# Nanobody edits against an LprI family lysozyme inhibitor

The target was a lysozyme inhibitor of the LprI family from Bacillaceae, possibly a single domain of the full protein. The nanobody (VHH) was modeled against a site formed by its helices. All structures and outcomes here came from computation, not from experiment.

Target sequence: MKKFDYLYENGITTEMKEGEGRRYEAWDAALNEIYAVLKKQLSTGEMNTLREKQREWITYRDQKAEAAWNESGQGTLSGLAIISSKVNSTKERCYQLVEQYMK

Starting nanobody: QVQLVESGGGLVQTGDSLRLSCAASGRIPFLNLMGWFRQAPGKERELVAAILSYTGIAYYADFAKGRFTISRDNAKNMLYLRMSSLKPEDTAVYYCAASSHIFDFTDPDSYQYWGQGTQVTVSS

Computed backbone of the complex, before any changes:
């Protein structure tokens, strides 16, 4: 019974990570679509600034995901914590860029 | 940390096929994009192909379309590049690369993790 329950719980965690991974890729694609629209609208100087800010934000997002990894105890659920943190941060960034530049 | 180790390079003749492999280890959930770059002597690194970790959507450079296939095996954390119809112009060091994002993915500076490279030499 305990061996079966352990295997079942690990299967659910794997499915949740794959689901969250696909959600992350969708939000990352949306973010890059927003960026491509802004590239057509902003000046070269504004775009250089935005590109630099995007690289800095990616570093920040990944550090936040690493913190989530460390707080999760680094077991089976730690991979899900990373992916979920990236989903939430990337979604928030999409809304921030739309609000800031697209009203 | 993520480590990438390439293998499968070597000397082949024009028209041959070759499969490169890249073993990934470490904190794999941080990765979203893996790809292959190449660098010929005196040239800059250029994207060959890239693939998303979860959806499997792939991107190819124009010179690679129809000749090269990128693929992954998530169970083994392996990335592959199958190269066919090789030409002397394909001679280069091939690098496995990985990133947490798709932002500016054709730019080598957008990739956070790199292998040491594997030499592919295509003779006439």
């Amino acid at each position: 019974m305990k061996k079966f329950d352990y295997l079942y719980e690990n299967g659910i965690t794997t499915e949740m990570k794959e689901g969250e991974g696909r959600r992350y890729e969708a939000w990352d694609a949306a973010l890059n679509e927003i960026y491509a629209v802004l590239k057509k609208q902003l000046s070269t100087g504004e775009m250089n600034t935005l590109r630099e800010k995007q690289r800095e934000w990616i570093t920040y997002r990944d550090q936040k995901a690493e913190a989530a990894w460390n707080e999760s105890g680094q077991g089976t659920l730690s991979g899900l914590a990373i992916i979920s943190s990236k989903v939430n941060s990337t979604k928030e960034r999409c809304y921030q860029l739309v609000e800031q530049y697209m009203k | 940390q993520v480590q990438l180790v390439e293998s499968g390079g070597g000397l082949v003749q024009t028209g041959d096929s070759l499969r490169l492999s890249c073993a990934a280890s470490g904190r794999i959930p941080f990765l979203n994009l893996m790809g292959w770059f190449r660098q010929a002597p005196g040239k800059e690194r250029e994207l060959v192909a890239a693939i998303l970790s979860y959806t499997g959507i792939a991107y190819y450079a124009d010179f690679a379309k129809g000749r090269f296939t990128i693929s992954r095996d998530n169970a083994k954390n392996m990335l592959y590049l199958r190269m066919s119809s090789l030409k002397p112009e394909d001679t280069a060091v091939y690098y496995c690369a990985a990133s947490s994002h798709i932002f500016d993915f054709t730019d080598p500076d957008s990739y956070q993790y790199w292998g040491q490279g594997t030499q592919v030499t295509v003779s006439s």

Residues are numbered sequentially along each chain, not by an antibody scheme. Initially, the binder's CDR1 lay against target E66, W69, I82 and their neighbors, and CDR2 gathered around target E25. CDR3 ran from target Y24 and D28 across to R51, R55 and D62. Each mutant was made from the running best, beginning with this design, and edits always name binder positions.

## CDR2 at target E25 and CDR3 at target R55

The modeled complex suggested that S53R with T55R tightened binding relative to the starting design. Both CDR2 positions kept their backbone hydrogen bonds to target E25, although the threonine's side-chain bond disappeared. Binder N32 gained hydrogen bonds to target E25 and K86. Positive charge may have suited this acidic patch, but neither arginine formed a salt bridge, and neither was added alone. The pair became the running best.

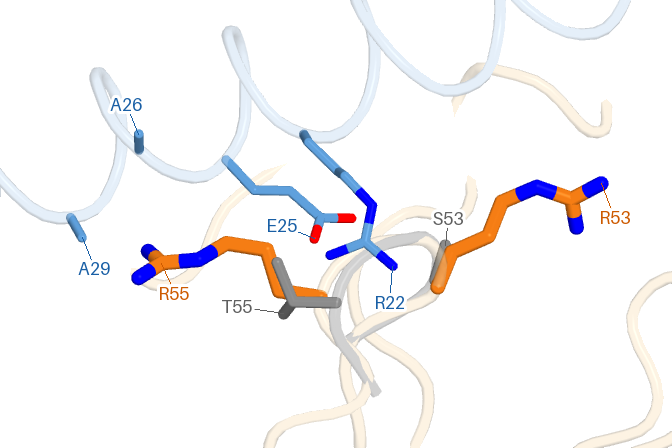
S53R and T55R beside target R22, E25, A26 and A29, with old side chains in gray, new ones in orange and target residues in blue. Throughout, dashed lines are the polar contacts of just the one model drawn; the text follows the consensus of the predictions, so the two can differ.

In a word, the prediction for Y54N was worse, and by a wide margin. The tyrosine had rested against target E18, G21, R22 and E25, with backbone hydrogen bonds to R22 and E25. Asparagine only grazed those last residues, and the whole pose shifted. The broad ring probably seated CDR2 on the helix in a way that a short amide could not.

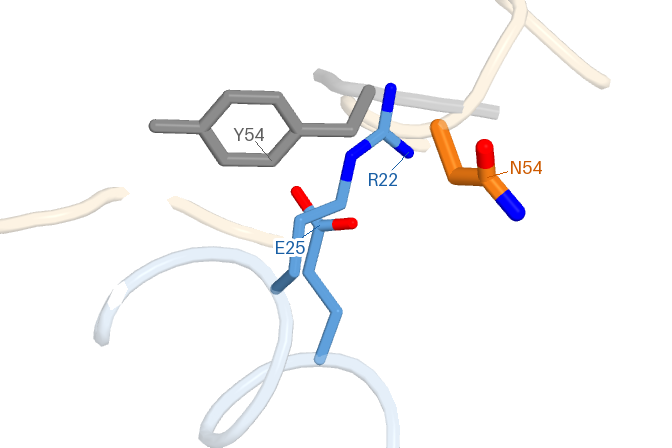
Y54N near target R22 and E25, with the old binder laid onto the new pose.

With D104T and S110E, the mutant was expected to fall far behind the running best. Binder D104 had formed a salt bridge with target R55, and binder S110 had hydrogen-bonded to the same arginine. The mutant could not be placed reliably on the target, so its contacts were unknown. Moving a negative charge within CDR3 did not preserve the modeled fit, but the responsible edit could not be identified.

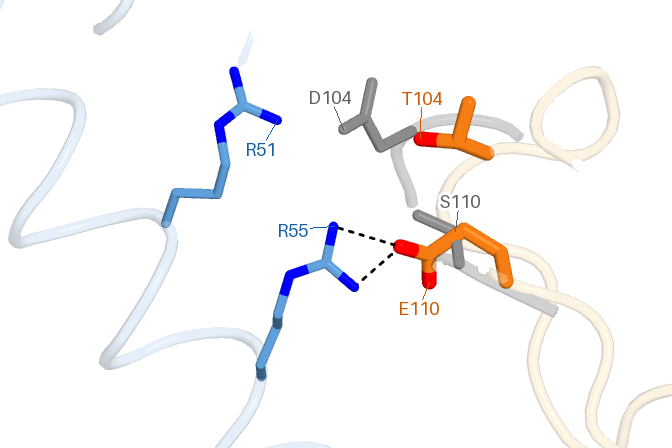
D104T and S110E with target R51 and R55.

## Nonpolar contacts along the helices

The I102L and D107P mutant greatly underperformed the running best in predicted binding. Leucine kept the backbone hydrogen bond to target D28 and the contact with A29, but lost isoleucine's packing against target D28 and N32. Proline gave up the salt bridge from binder D107 to target R55 and made no lasting contact. Losing that charge pair or constraining the loop with proline could have explained the drop, though the leucine may also have contributed.

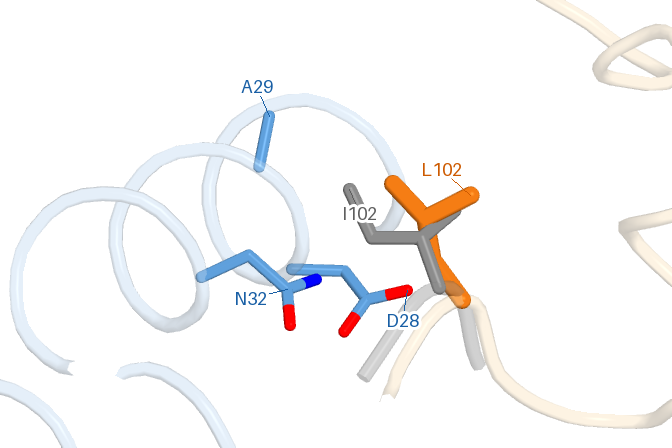
I102L beside target D28, A29 and N32.

Against the running best, F30I with H101L was computed to be far worse. Binder F30 had touched target D62, A65 and I82, while binder H101 had leaned on target I58. No dependable pose emerged for the mutant. Both replacements were hydrophobic, so nonpolar character alone did not seem enough to preserve the fit, but the separate effects were unresolved.

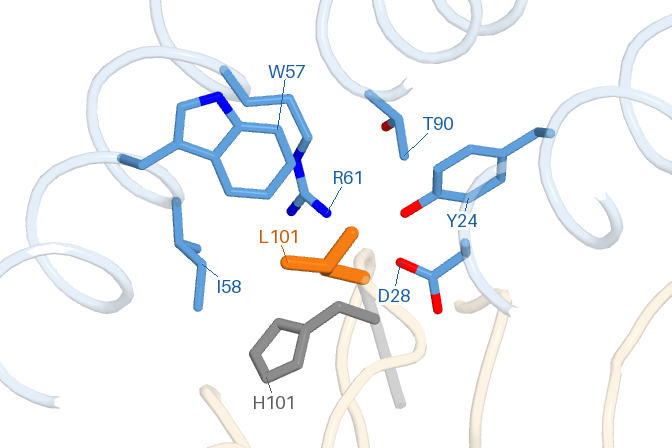
H101L among target Y24, D28, W57, I58, R61 and T90.

Modeling suggested that Y54D loosened binding greatly compared with the running best. The tyrosine's contacts along target E18 to E25 gave way to a complex with no trustworthy pose. As with asparagine, the loss of the ring was the likely common cause. Aspartate would also have brought negative charge close to target E18 and E25.

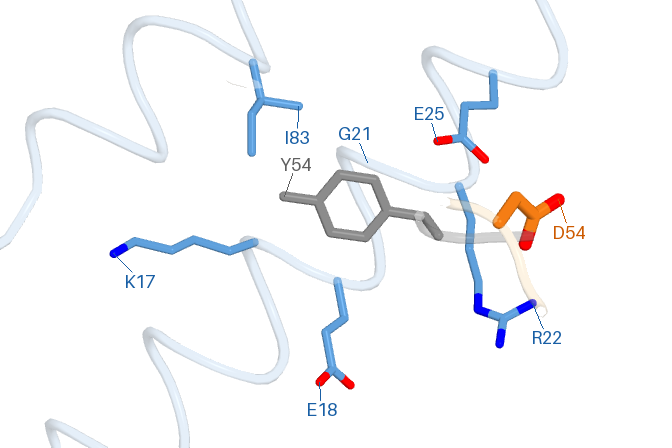
Y54D laid onto the earlier design's pose, near target E18, G21, R22 and E25.

For R53H with H101S, the predicted verdict was neutral. Histidine at binder position 53 kept the backbone hydrogen bond to target E25. Serine at 101 exchanged packing against target I58 for a hydrogen bond to target D28, which may have been a roughly even trade. Neither edit was carried forward.

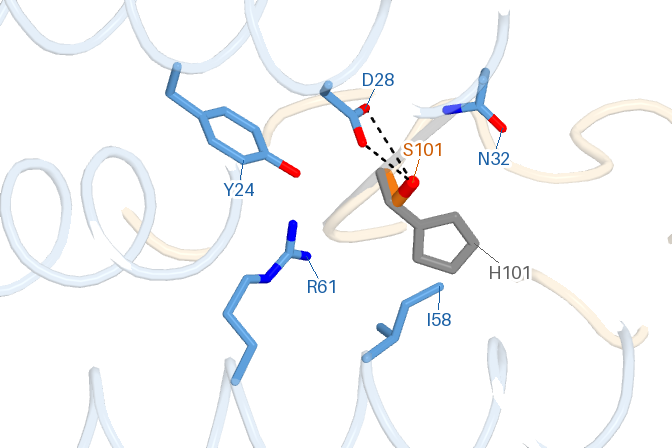
H101S with target Y24, D28, N32, I58 and R61.

## CDR1 and the surface around target E25 and D28

With R27T and P29G in place, the mutant was expected to match the running best. Threonine still touched target W69 but lacked the arginine's salt bridge to E66. Glycine scarcely reached target I82 and lost proline's backbone hydrogen bond to K86. Binder F30 took over that bond and gained contacts with target E66 and W69, so CDR1 appeared able to compensate by resettling. The running best was retained.

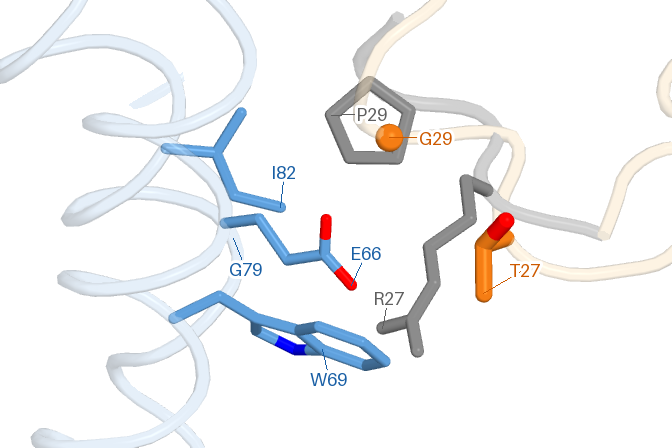
R27T and P29G beside target E66, W69, G79 and I82.

Predicted binding of the N32L and L52D mutant fell below that of the running best. Leucine at binder position 32 lay against target Y24, E25 and D28, but could not make asparagine's hydrogen bonds to E25 and K86. Aspartate at 52 placed a negative charge next to target E25. Both changes plausibly carried a cost, which a new salt bridge from binder R55 to target E25 did not offset.

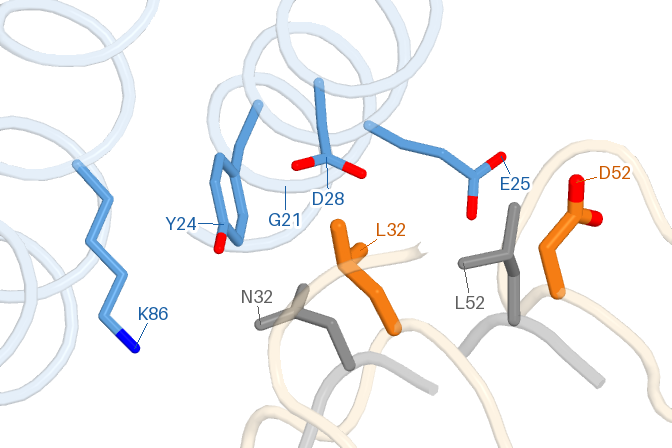
N32L and L52D among target G21, Y24, E25, D28 and K86.

Next to the running best, R27I with I102S was computed to bind better. Isoleucine at 27 stayed against target W69 without the salt bridge to E66. Serine at 102 kept the backbone bond to target D28 and replaced nonpolar packing with side-chain hydrogen bonds to target D28 and N32. A hydroxyl probably suited these polar neighbors, and isoleucine the tryptophan, but neither edit could claim the gain alone. Both entered the running best.

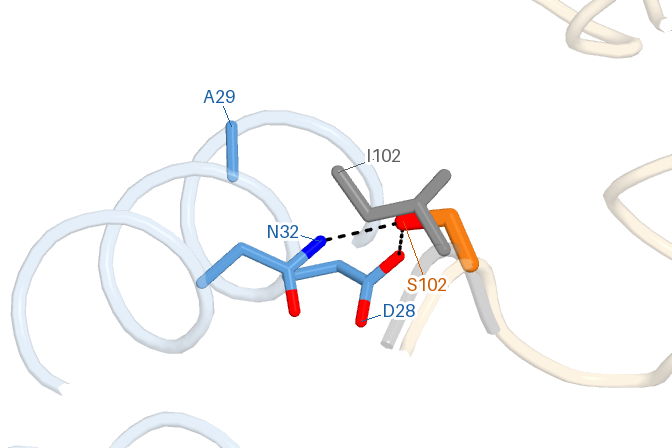
I102S beside target D28, A29 and N32.

The model suggested that R53M left binding about where the running best had it. Methionine made the same backbone hydrogen bond to target E25 as arginine, while binder Y54 lost its backbone bond to target R22. Together with the earlier histidine, this implied that position 53 worked mainly through its main chain and did not need a positive charge. Arginine stayed.

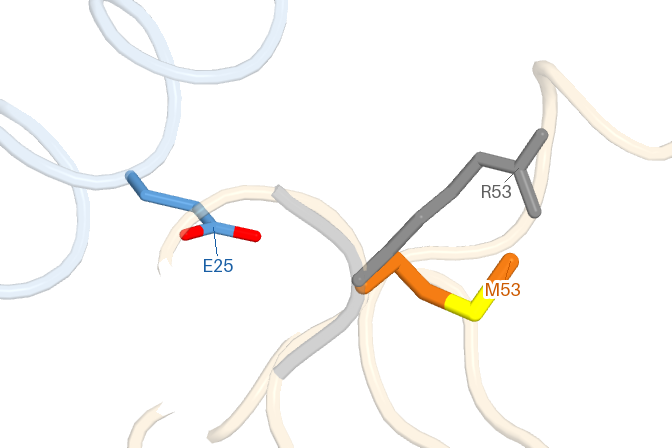
R53M next to target E25.

L52D with S110N could be summed up as a predicted step down from the running best. Aspartate again replaced a leucine resting on target E25 and brought like charges together. Asparagine at 110 lost serine's hydrogen bond to target R55 and hardly contacted it. Both mutants containing L52D had now fared worse, consistent with repulsion, although each carried another edit that removed hydrogen bonding.

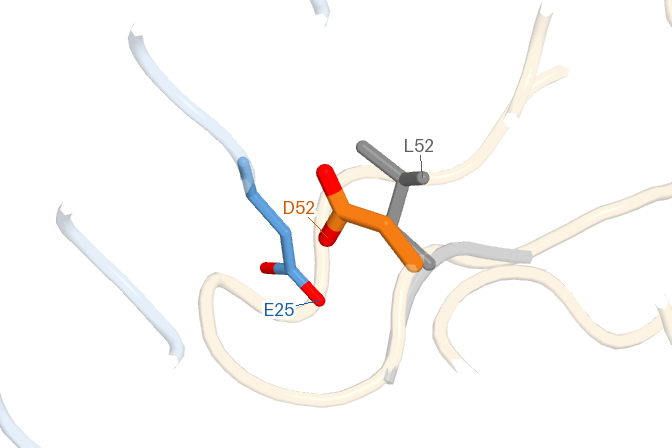
L52D next to target E25.

## The binder's aromatic side chains

Given S102Y and F103N, the mutant was expected to trail the running best by a long way. Tyrosine at 102 retained only the backbone bond to target D28. Binder F103 had nestled among target Y35, R51, Q54 and I58, whereas asparagine merely brushed target N32. The salt bridge from binder D104 to target R55 also disappeared. A ring at the neighboring position evidently did not substitute for the one removed.

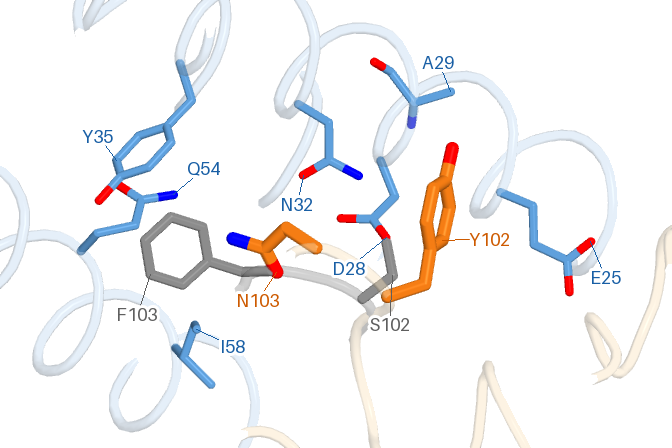
S102Y and F103N with target D28, N32, Y35, Q54 and I58.

The L52V and F103A mutant also fell far short of the running best in predicted binding. Valine preserved leucine's contact with target E25, but alanine left the phenylalanine's pocket empty. Binder D104 and D107 both lost their salt bridges to target R55. Although F103 was never edited alone, the two mutants suggested that its ring both filled the pocket and positioned the nearby acidic residues.

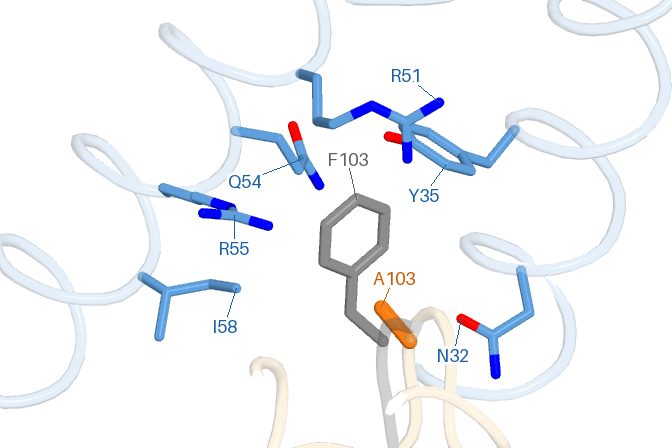
F103A beside target N32, Y35, R51, Q54, R55 and I58.

Compared with the running best, F30I with Y54S was computed to be worse. Isoleucine reproduced binder F30's contacts with target D62, I82 and K86. Serine stayed near target G21, R22 and E25 but lost tyrosine's contact with E18 and its backbone bond to R22. Binder N32 also let go of target E25. The contacts pointed toward position 54, in line with its earlier replacements, though the drop was milder and the edit was not isolated.

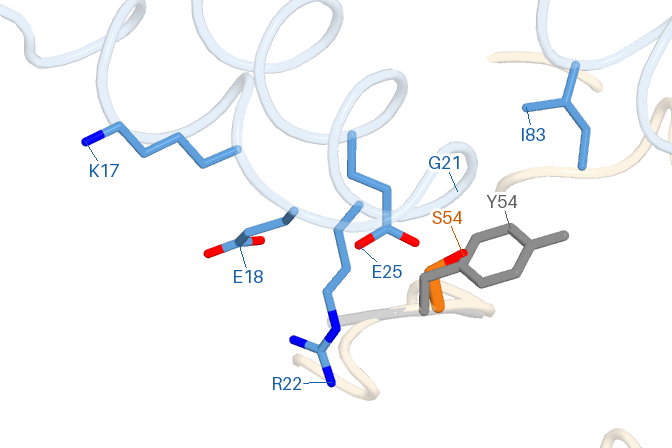
Y54S with target E18, G21, R22 and E25.

## Charged residues around the site

The modeled complex indicated that P29D tightened binding relative to the running best. Proline had touched target G79 and I83. Aspartate kept the G79 contact, gave up I83 and formed a salt bridge with target K17. Because this was a single edit, the gain belonged to position 29, most likely through the new charge pair. The mutant became the running best.

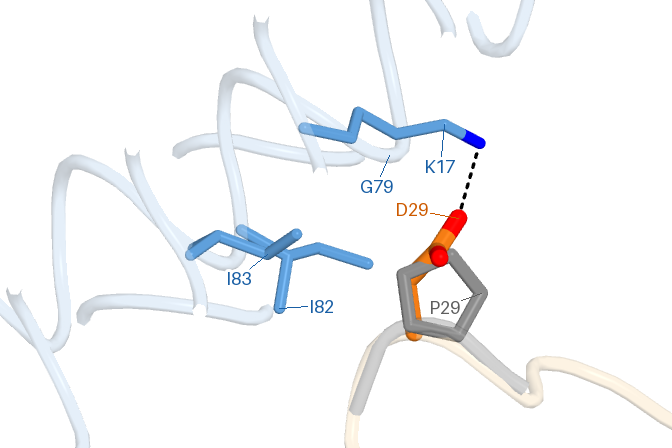
P29D among target K17, G79, I82 and I83.

The short prediction for S100R was much worse. Serine had made backbone hydrogen bonds to target Y24, R61 and K86, and side-chain bonds to R61 and D62. Arginine gained a salt bridge with D62 but lost the Y24 bond and serine's side-chain bonds. Binder S102 also lost its backbone bond to target D28, and binder Q112 its bond to D62. The long side chain probably disturbed a close-fitting network worth more than the added charge pair.

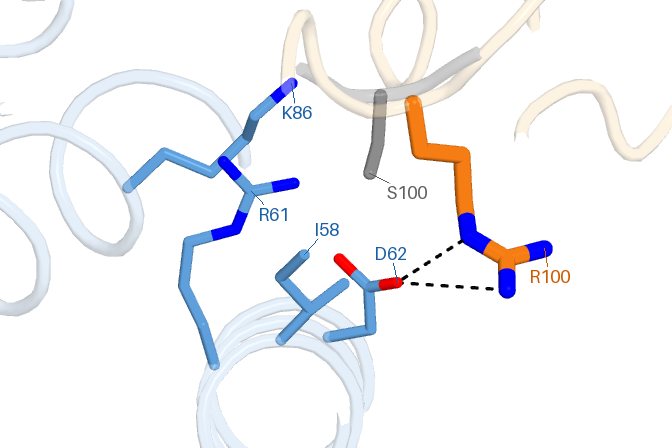
S100R among target I58, R61, D62 and K86.

With S102K and D104L, the mutant was expected to bind about as well as the running best. Lysine kept only the backbone bond to target D28. Leucine rested against target R51 in place of aspartate's salt bridges to target R51 and R55. The contacts did not explain why these losses cost so little, but neither original side chain appeared indispensable. The edits were not kept.

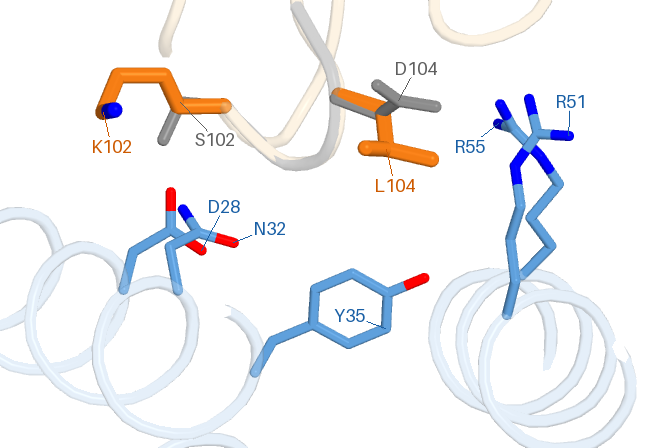
S102K and D104L with target D28, N32, Y35, R51 and R55.

## The complete interface

The best design overall carried R27I, P29D, S53R, T55R and I102S. It was predicted to bind far better than the starting nanobody, and its interface was modeled with confidence.

Final nanobody: QVQLVESGGGLVQTGDSLRLSCAASGIIDFLNLMGWFRQAPGKERELVAAILRYRGIAYYADFAKGRFTISRDNAKNMLYLRMSSLKPEDTAVYYCAASSHSFDFTDPDSYQYWGQGTQVTVSS

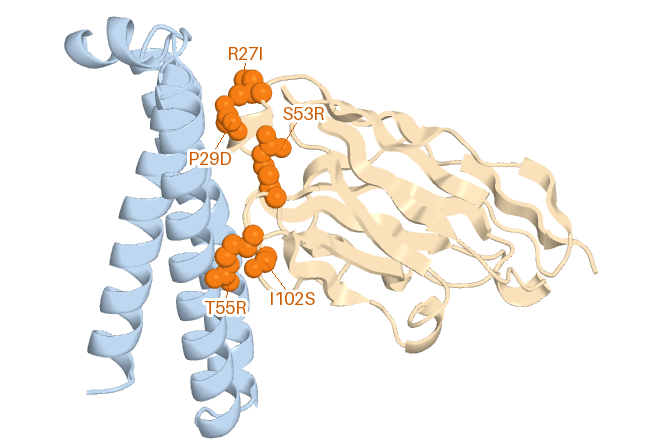
The whole final complex, with the target in pale blue, the binder in pale orange and side chains that differ from the start as orange spheres.

The predictions favored an interface built on the binder's Y54 ring, lying along target E18 to E25, its F103 ring, set among target Y35, R51, Q54 and I58, and a small S100 hydrogen-bonding near target R61 and D62. Around these, they favored aspartate at binder 29 facing target K17, and keeping binder D107 and S110 toward target R55. Isoleucine at 27 with serine at 102, and arginines at 53 and 55, were favored as pairs. Binder positions 27, 53, 102 and 104 accepted quite different side chains in at least some combinations.

The models argued against shrinking the aromatic side chains at 54 or 103, or putting a bulky arginine at 100. Less certainly, they disfavored an acid at binder 52 beside target E25 and proline at 107. They favored a new salt bridge where it left the surrounding hydrogen-bond network largely intact.